Engineer: One residue stands out on this target: a phenylalanine in a loop, flanked by two arginines on one side and two acids on the other. The protein is the bacterial transcriptional repressor NrdR, and the binder is a 90-residue minibinder.
Target sequence: MPKIIKQRNNMREPFNEQKLREGLYRALEKRPVGEEEVEKLIEDIKKDIRATGEREVKSRLIGEVIMKRLRGLDEVAFIRFASVYRRFEDITEFSEEVEKLTKD
Starting binder sequence: SDEKEEVKFMASGLLYLMKLLLKLAKKSGKEAEKIVEKIEKKVEELKEYSENAKFIGEFYEKIIKKYRESKGKNIKAVYEEVSEKWFGLV
What surrounds that phenylalanine?

Analyst: It is the target's F88, between R86/R87 and E89/D90. Nearby lie greasy patches, including I79, V84, I91 and F94. The binder covers this surface mainly with its helices 1, 3 and 4. Structures and outcomes here are all computed, and no experiment has checked any of them.

Engineer: Give me a call on A25S, in helix 1: keep, cut, or indifferent?

Analyst: Keep; binding is predicted to improve. A25 rests against the target's F88, and S25 does the same, so the direct contact doesn't explain the gain. Perhaps a small hydroxyl simply suits the edge of this site. S25 joins the working design.

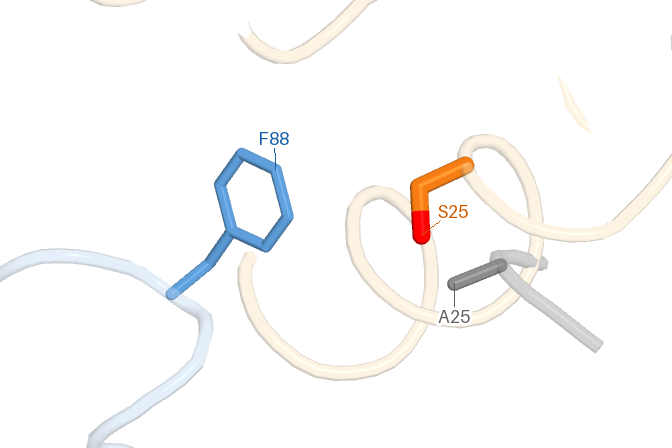
The A25S replacement, old side chain in gray and new one in orange, with the target's F88 in blue. Throughout, dashed lines are the polar contacts of just the one model drawn; a bond that most other predictions lack is treated as absent in the text.

Engineer: How is the thermodynamic favourability of binding affected by L14Y/M18W, both in helix 1?

Analyst: It goes down, by a wide margin in the model. L14 touches the target's A82, S83 and F94; Y14 keeps S83 and reaches V98 instead. M18 spans R86, F88, I91 and F94, while W18 holds only R86 and I91. The larger rings probably fit this surface poorly, though the pair doesn't say which hurts more. Both are dropped.

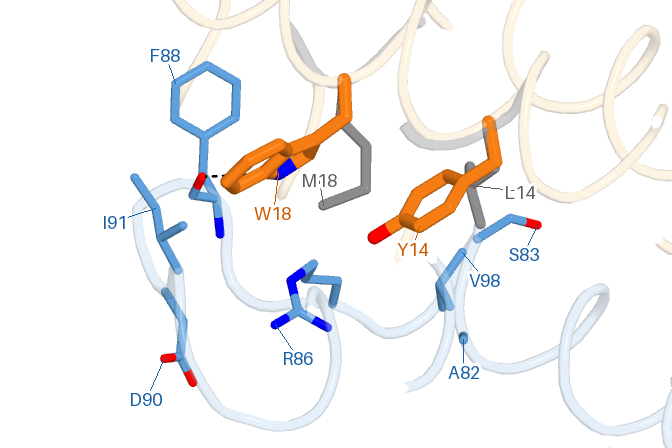
The L14Y/M18W replacements beside the target's A82, S83, R86, F88, D90, I91 and V98.

Engineer: Does I56E/E80M, in helices 3 and 4, make the binder–target association less stable?

Analyst: Yes, the association is predicted to become far less stable. I56 sits against the target's S83; E56 has only glancing contact with S83 and I79. E80 touches R8, and M80 touches nothing consistently. A likely reason is that a charged side chain is costly beside nonpolar I79, but the loss belongs to the pair. The working design stays as it is.

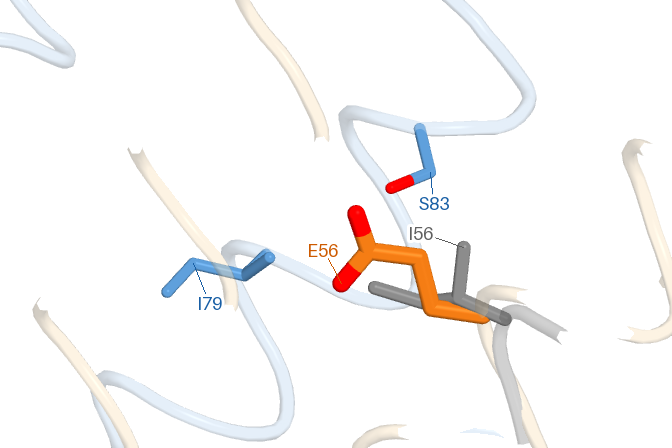
The I56E replacement beside the target's I79 and S83.

Engineer: Does L22K/E80D, in helices 1 and 4, compromise recognition of the target?

Analyst: No, recognition is predicted to improve. L22 lies on the target's F88; K22 keeps that contact and adds I91. E80 touches R8, whereas D80 forms a salt bridge with R87. That pairing of opposite charges may help, but nothing here separates the two replacements. Both carry forward.

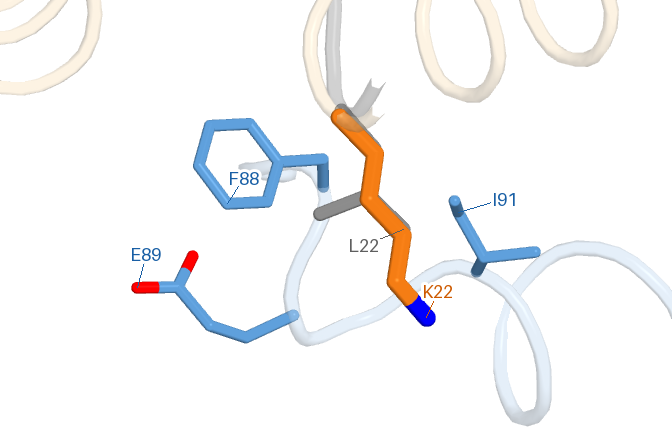
The L22K replacement beside the target's F88, E89 and I91.

Engineer: Give me a call on E6Y/L21G, both in helix 1: keep, cut, or indifferent?

Analyst: Cut; binding is predicted to worsen. E6 only grazes the target's V76, and Y6 loses even that. Residue 21 grazes F88 before and after. These small changes don't account for the loss; glycine may loosen the helix. Elsewhere, S25 loses F88 and the side chain of S83 loses its hydrogen bond to the backbone of the target's V84. Neither replacement is kept.

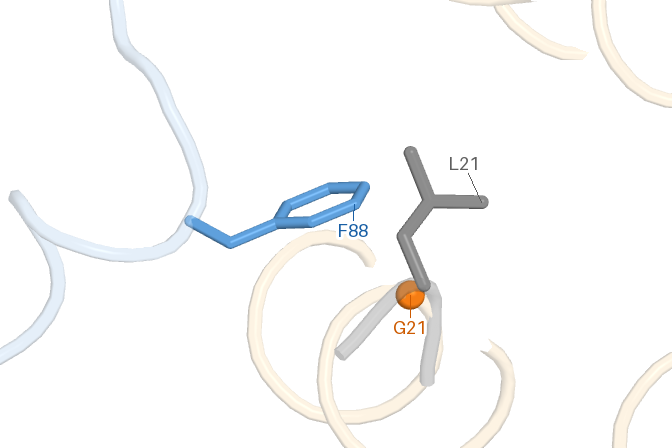
The L21G replacement beside the target's F88.

Engineer: How is the thermodynamic favourability of binding affected by V7T/M18P in helix 1?

Analyst: It goes down sharply, according to the prediction. V7 touches the target's E75 and L101; T7 touches I79 and L101. The bigger change is at 18, where methionine reaches R86, D90, I91 and F94 but proline reaches only I91. Proline also tends to disrupt a helix, a plausible source of the damage, though V7T comes along with it. The mutant is set aside.

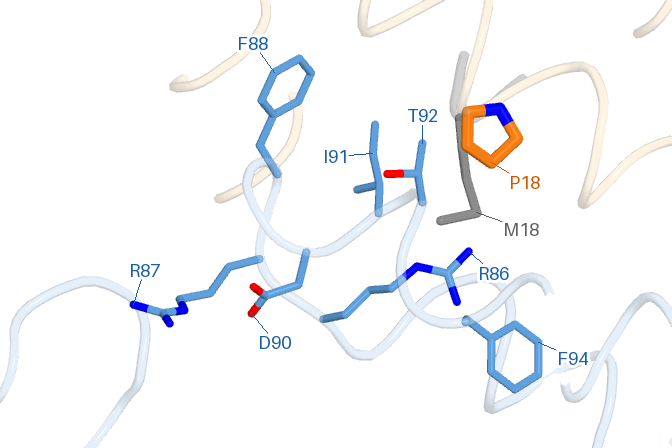
The M18P replacement beside the target's R86, R87, F88, D90, I91, T92 and F94.

Engineer: Does M18Y, on its own, make the association less stable?

Analyst: Yes, much less stable in the model, and here the effect belongs to position 18 alone. The side chain of Y18 gains hydrogen bonds to R86 and to the backbone of A82 on the target, and still touches R86 and I91. It gives up D90 and F94, while L14 and L15 also lose F94. The likely lesson is that new polar contacts don't repay what a bulky ring displaces. M18 stays.

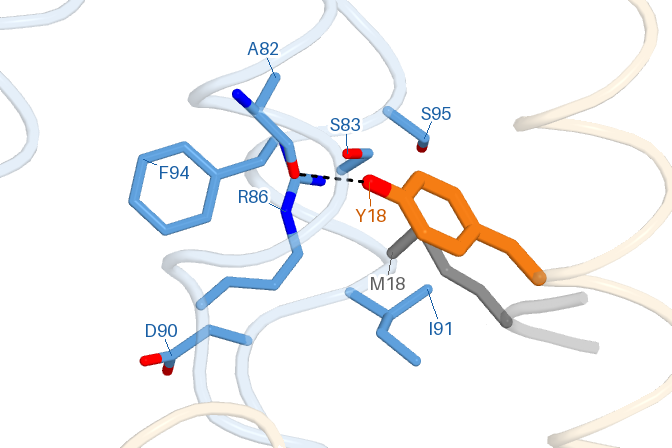
The M18Y replacement beside the target's A82, S83, R86, D90, I91, F94 and S95.

Engineer: Does L21N/V90Q compromise recognition? One is in helix 1, the other at the binder's C-terminal end.

Analyst: No, recognition is predicted to improve. Residue 21 still just grazes the target's F88. V90 touches I62 and Y85, with a backbone hydrogen bond to S59. Q90 makes backbone-to-backbone hydrogen bonds with Q7 and R8, and its side chain bonds to R87 and to the backbone of Y85. A polar amide plausibly suits this polar edge better than valine, though the two replacements are tested together. Both enter the working design.

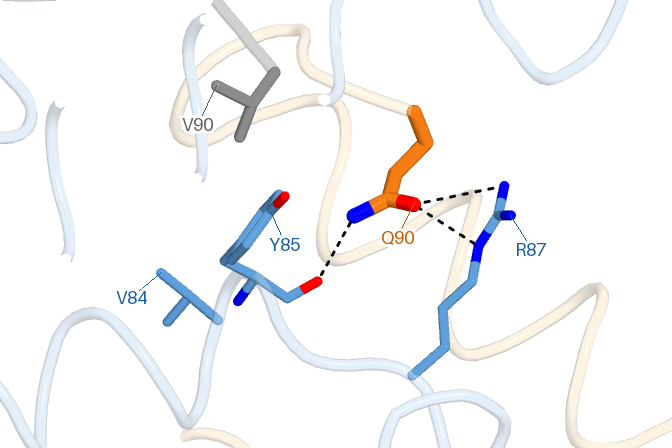
The V90Q replacement, with the old binder laid onto the new pose, beside the target's V84, Y85 and R87.

Engineer: Give me a call on M10Y in helix 1: keep, cut, or indifferent?

Analyst: Cut; binding is predicted to worsen greatly. M10 touches the target's V76 and I79, and Y10 keeps only I79. Its neighbours shift too: E3 loses V76, V7 loses E75, and A11 trades V98 for L101. Tyrosine's bulk is the probable culprit. M10 remains.

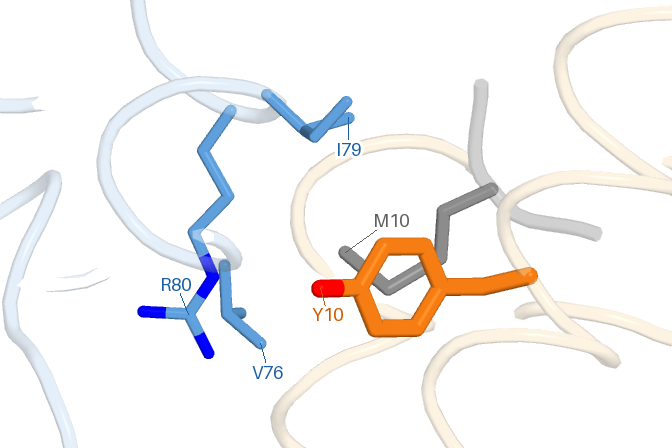
The M10Y replacement beside the target's V76, I79 and R80.

Engineer: How is the thermodynamic favourability of binding affected by K4H/Q90D?

Analyst: It goes down in the prediction. K4 sits against the target's D104, while H4 only grazes L101. Q90 gives up its hydrogen bonds to Q7, R8 and the backbone of Y85; D90 has a salt bridge with R87 in their place. One charge pair may not make up for that lost network, but K4H could contribute as well. The working design keeps K4 and Q90.

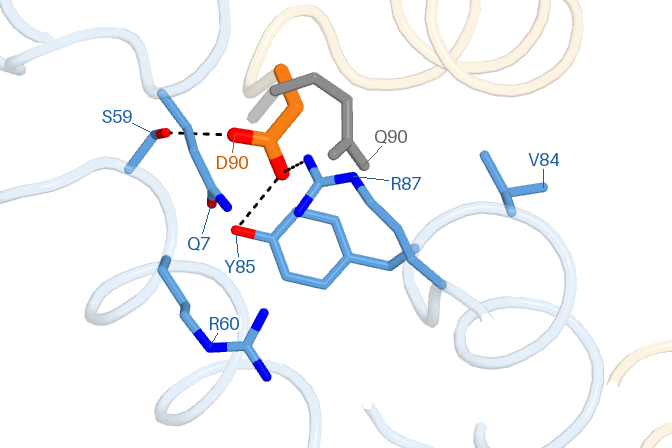
The Q90D replacement beside the target's Q7, S59, R60, V84, Y85 and R87.

Engineer: Does E51I/E81S, in helices 3 and 4, make the association less stable?

Analyst: No, predicted stability is about the same. Residue 51 brushes the target's K30 and R80 either way. E81 brushes R8, and S81 makes no lasting contact. Both positions seem too peripheral for the lost charges to matter much. With no gain, neither replacement is adopted.

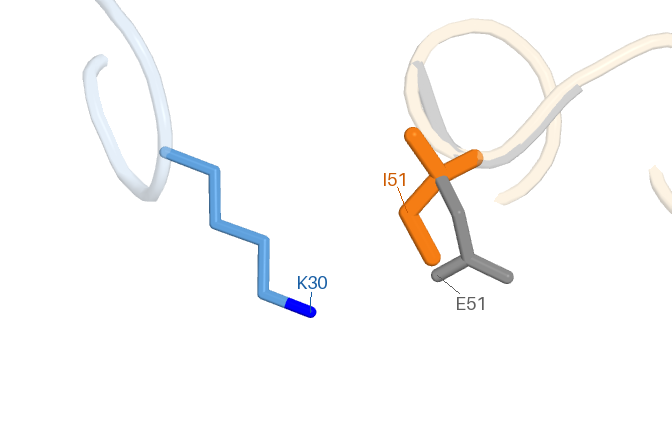
The E51I replacement beside the target's K30.

Engineer: Does L15Y/D80Q compromise recognition?

Analyst: Yes, recognition is predicted to be compromised. L15 touches the target's F94 and S95, and Y15 adds I91. D80 loses its salt bridge with R87 when it becomes Q80, which touches R8 instead. M18 also loses R86 and D90. A neutral amide can't replace the charge pair, which may explain part of the loss, but L15Y isn't cleared. Both are rejected.

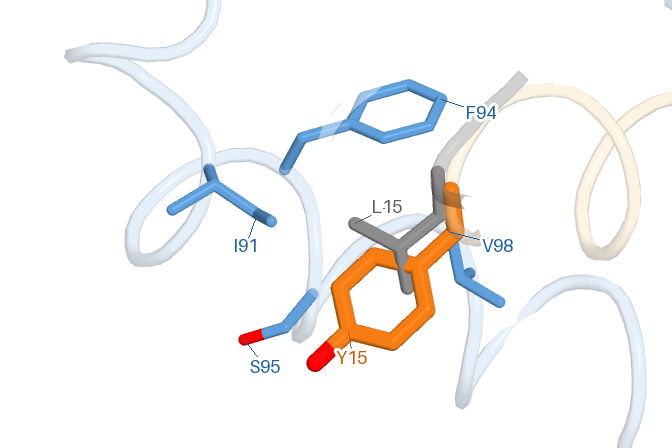
The L15Y replacement beside the target's I91, F94, S95 and V98.

Engineer: Give me a call on D80P/F87W, both in helix 4: keep, cut, or indifferent?

Analyst: Cut; binding is predicted to worsen. D80's salt bridge with the target's R87 shrinks to a glancing touch from P80. F87 fills a pocket of L20, G23, L24, F81 and V84; W87 loses L20 and L24 and gains A27. K76 also loses its salt bridge with E89. The missing charge at 80 is a reasonable suspect, with the blame still shared. The working design is unchanged.

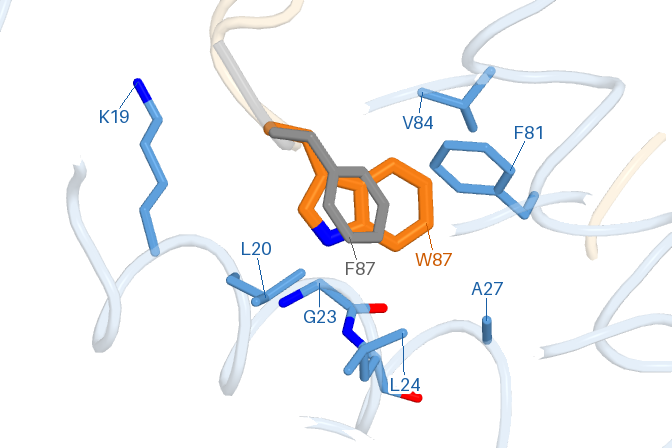
The F87W replacement beside the target's K19, L20, G23, L24, A27, F81 and V84.

Engineer: How is the thermodynamic favourability of binding affected by V7A/F55L, in helices 1 and 3?

Analyst: It goes down, the model suggests. Residue 7 touches the target's E75 before and after. F55 spans A27, R80 and V84, while L55 keeps only R80. Leucine is probably too small to cover the same ground, though V7A can't be excluded. V7 and F55 both stay.

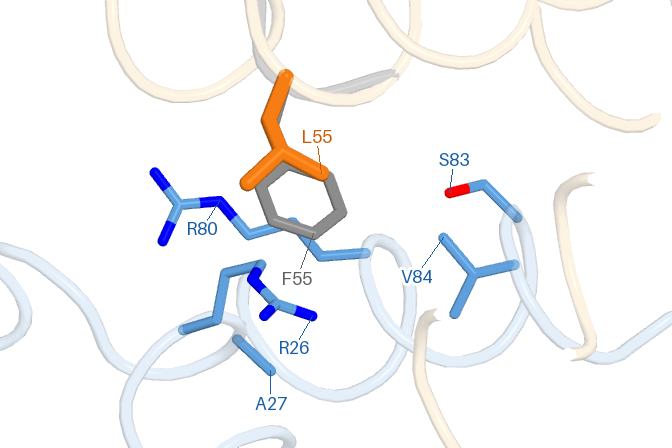
The F55L replacement beside the target's R26, A27, R80, S83 and V84.

Engineer: Does K19Y/N52Y, in helices 1 and 3, make the association less stable?

Analyst: No, its stability is predicted to be about the same. K19's contact with the target's I91 fades to a graze. N52 touches V76 and hydrogen-bonds to R80; Y52 keeps V76, adds K30 and R31, and hydrogen-bonds to R31. Exchanging one arginine partner for another may be why little changes. The replacements aren't carried forward.

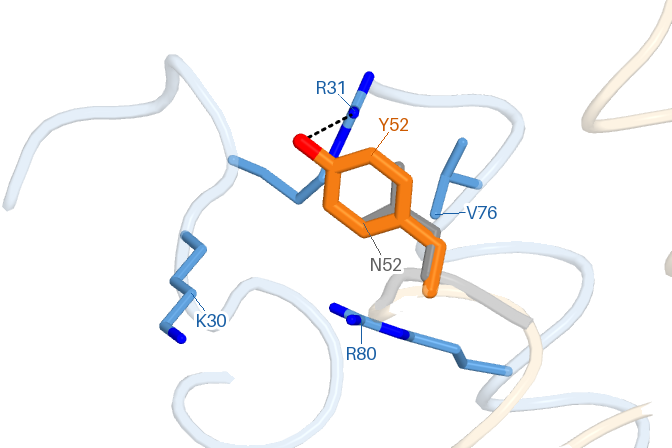
The N52Y replacement beside the target's K30, R31, V76 and R80.

Engineer: Does I56G, alone in helix 3, compromise recognition?

Analyst: Yes, severely, by the prediction. I56 rests on the target's S83, and G56 has no side chain to do so. The effects spread: L14 loses A82, and M18 loses F88 and D90. Removing a nonpolar side chain probably leaves a gap that the neighbours can't fill. I56 is retained.

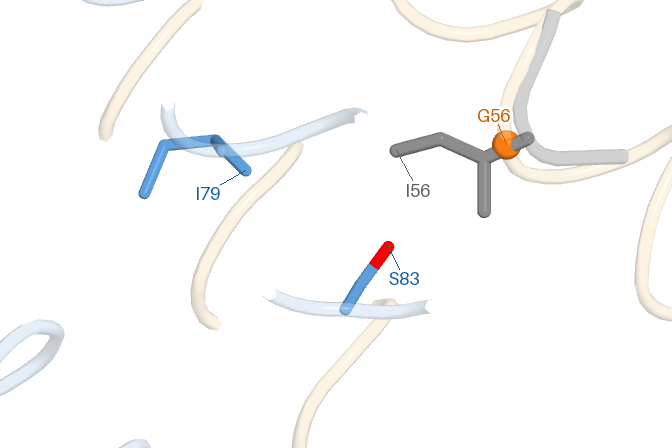
The I56G replacement beside the target's I79 and S83.

Engineer: Give me a call on K4D/K22R in helix 1: keep, cut, or indifferent?

Analyst: Indifferent; binding is predicted to stay flat. K4 touches the target's D104, while D4 sits near E75, an unfavourable pairing of like charges. R22 holds F88 and I91 just as K22 does, plausibly because it carries the same positive charge. Any cost from K4D doesn't show in the total. The mutant isn't adopted.

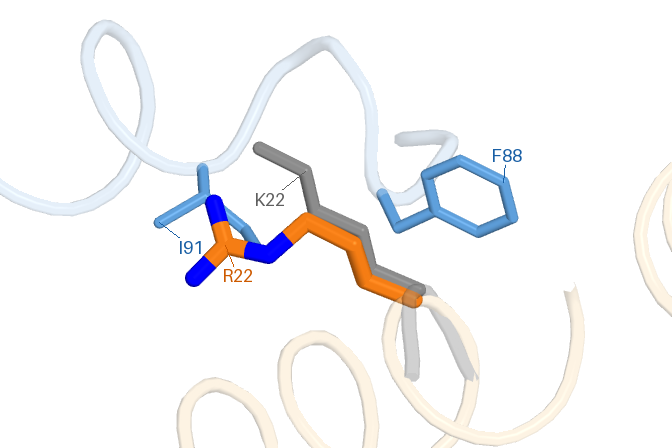
The K22R replacement beside the target's F88 and I91.

Engineer: How is the thermodynamic favourability of binding affected by Y60L/F87L, in helices 3 and 4?

Analyst: It goes down in the prediction. Y60 grazes the target's S83 and R86, and L60 grazes only S83. F87 loses L20, G23 and L24 on becoming leucine, keeping F81 and V84 and adding Y85. Leucine's smaller size may leave the pocket underfilled, but Y60L is also in play. Both originals stay.

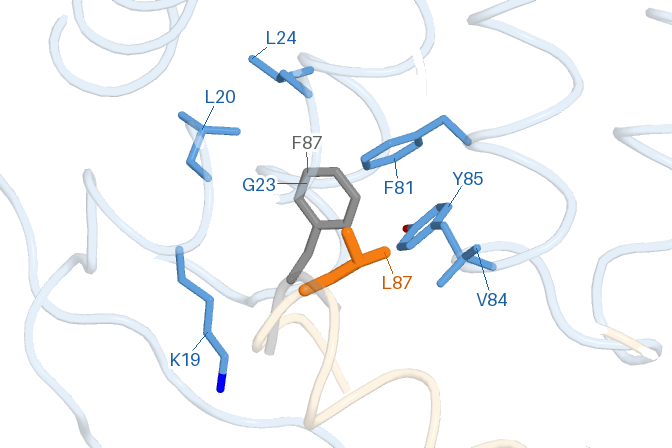
The F87L replacement beside the target's K19, L20, G23, L24, F81, V84 and Y85.

Engineer: Does A11S/F87N, in helices 1 and 4, make the association less stable?

Analyst: No, predicted stability is about the same, which the contacts don't readily explain. Residue 11 touches the target's I79 and V98 either way. N87 gives up all five of F87's pocket contacts for one side-chain hydrogen bond to the backbone of V84. That bond may offset some of the loss. Neither replacement is adopted.

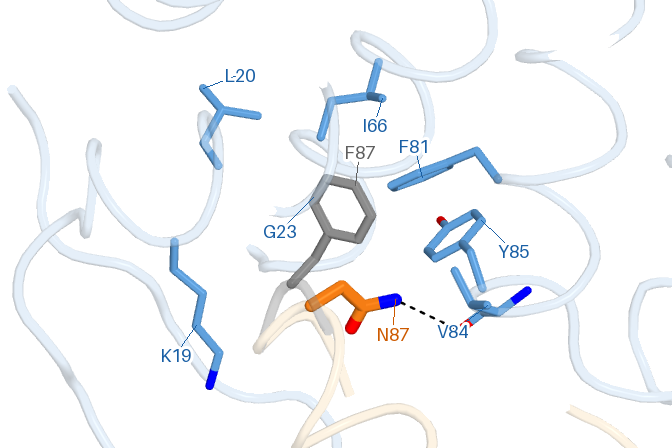
The F87N replacement beside the target's K19, L20, G23, I66, F81, V84 and Y85.

Engineer: Where does that leave the working design?

Analyst: The best design carries A25S, L22K/E80D and L21N/V90Q. It is predicted to bind far better than the start.
Final binder sequence: SDEKEEVKFMASGLLYLMKLNKKLSKKSGKEAEKIVEKIEKKVEELKEYSENAKFIGEFYEKIIKKYRESKGKNIKAVYDEVSEKWFGLQ

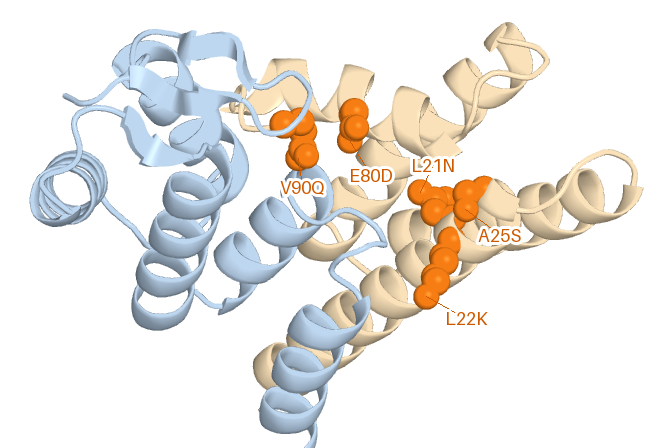
The whole final complex, with the target in pale blue, the binder in pale orange, and the side chains that differ from the start as orange spheres.

Engineer: So what does this target want from a binder?

Analyst: The predictions favor a closely fitted nonpolar core with charged and polar groups around it. In helix 1, M10 and M18 are best left as methionine: tyrosine alone is predicted to be very harmful at either. Tryptophan and proline at 18 also appear in strongly losing pairs. Position 56 needs nonpolar bulk, since glycine alone fails badly and glutamate fails in a pair. Phenylalanine looks preferable at 55, though its only test is shared with V7A.

Around F88, serine at 25 is the one gain credited to a single replacement. A positive side chain at 22 suits F88 and I91, with lysine and arginine looking interchangeable. An acid at 80 can pair with the target's R87; methionine, glutamine and proline there all occur in losing pairs. At 90, glutamine's hydrogen bonds look better than valine's contacts or aspartate's single salt bridge, but each comparison includes a second replacement.

Position 87 is less settled: tryptophan and leucine sit in losing pairs, yet asparagine sits in a neutral one. Positions 51 and 81 look tolerant. What to avoid, then, is bulky rings at 10 and 18, a charge or a gap at 56, and, more tentatively, losing the acid at 80.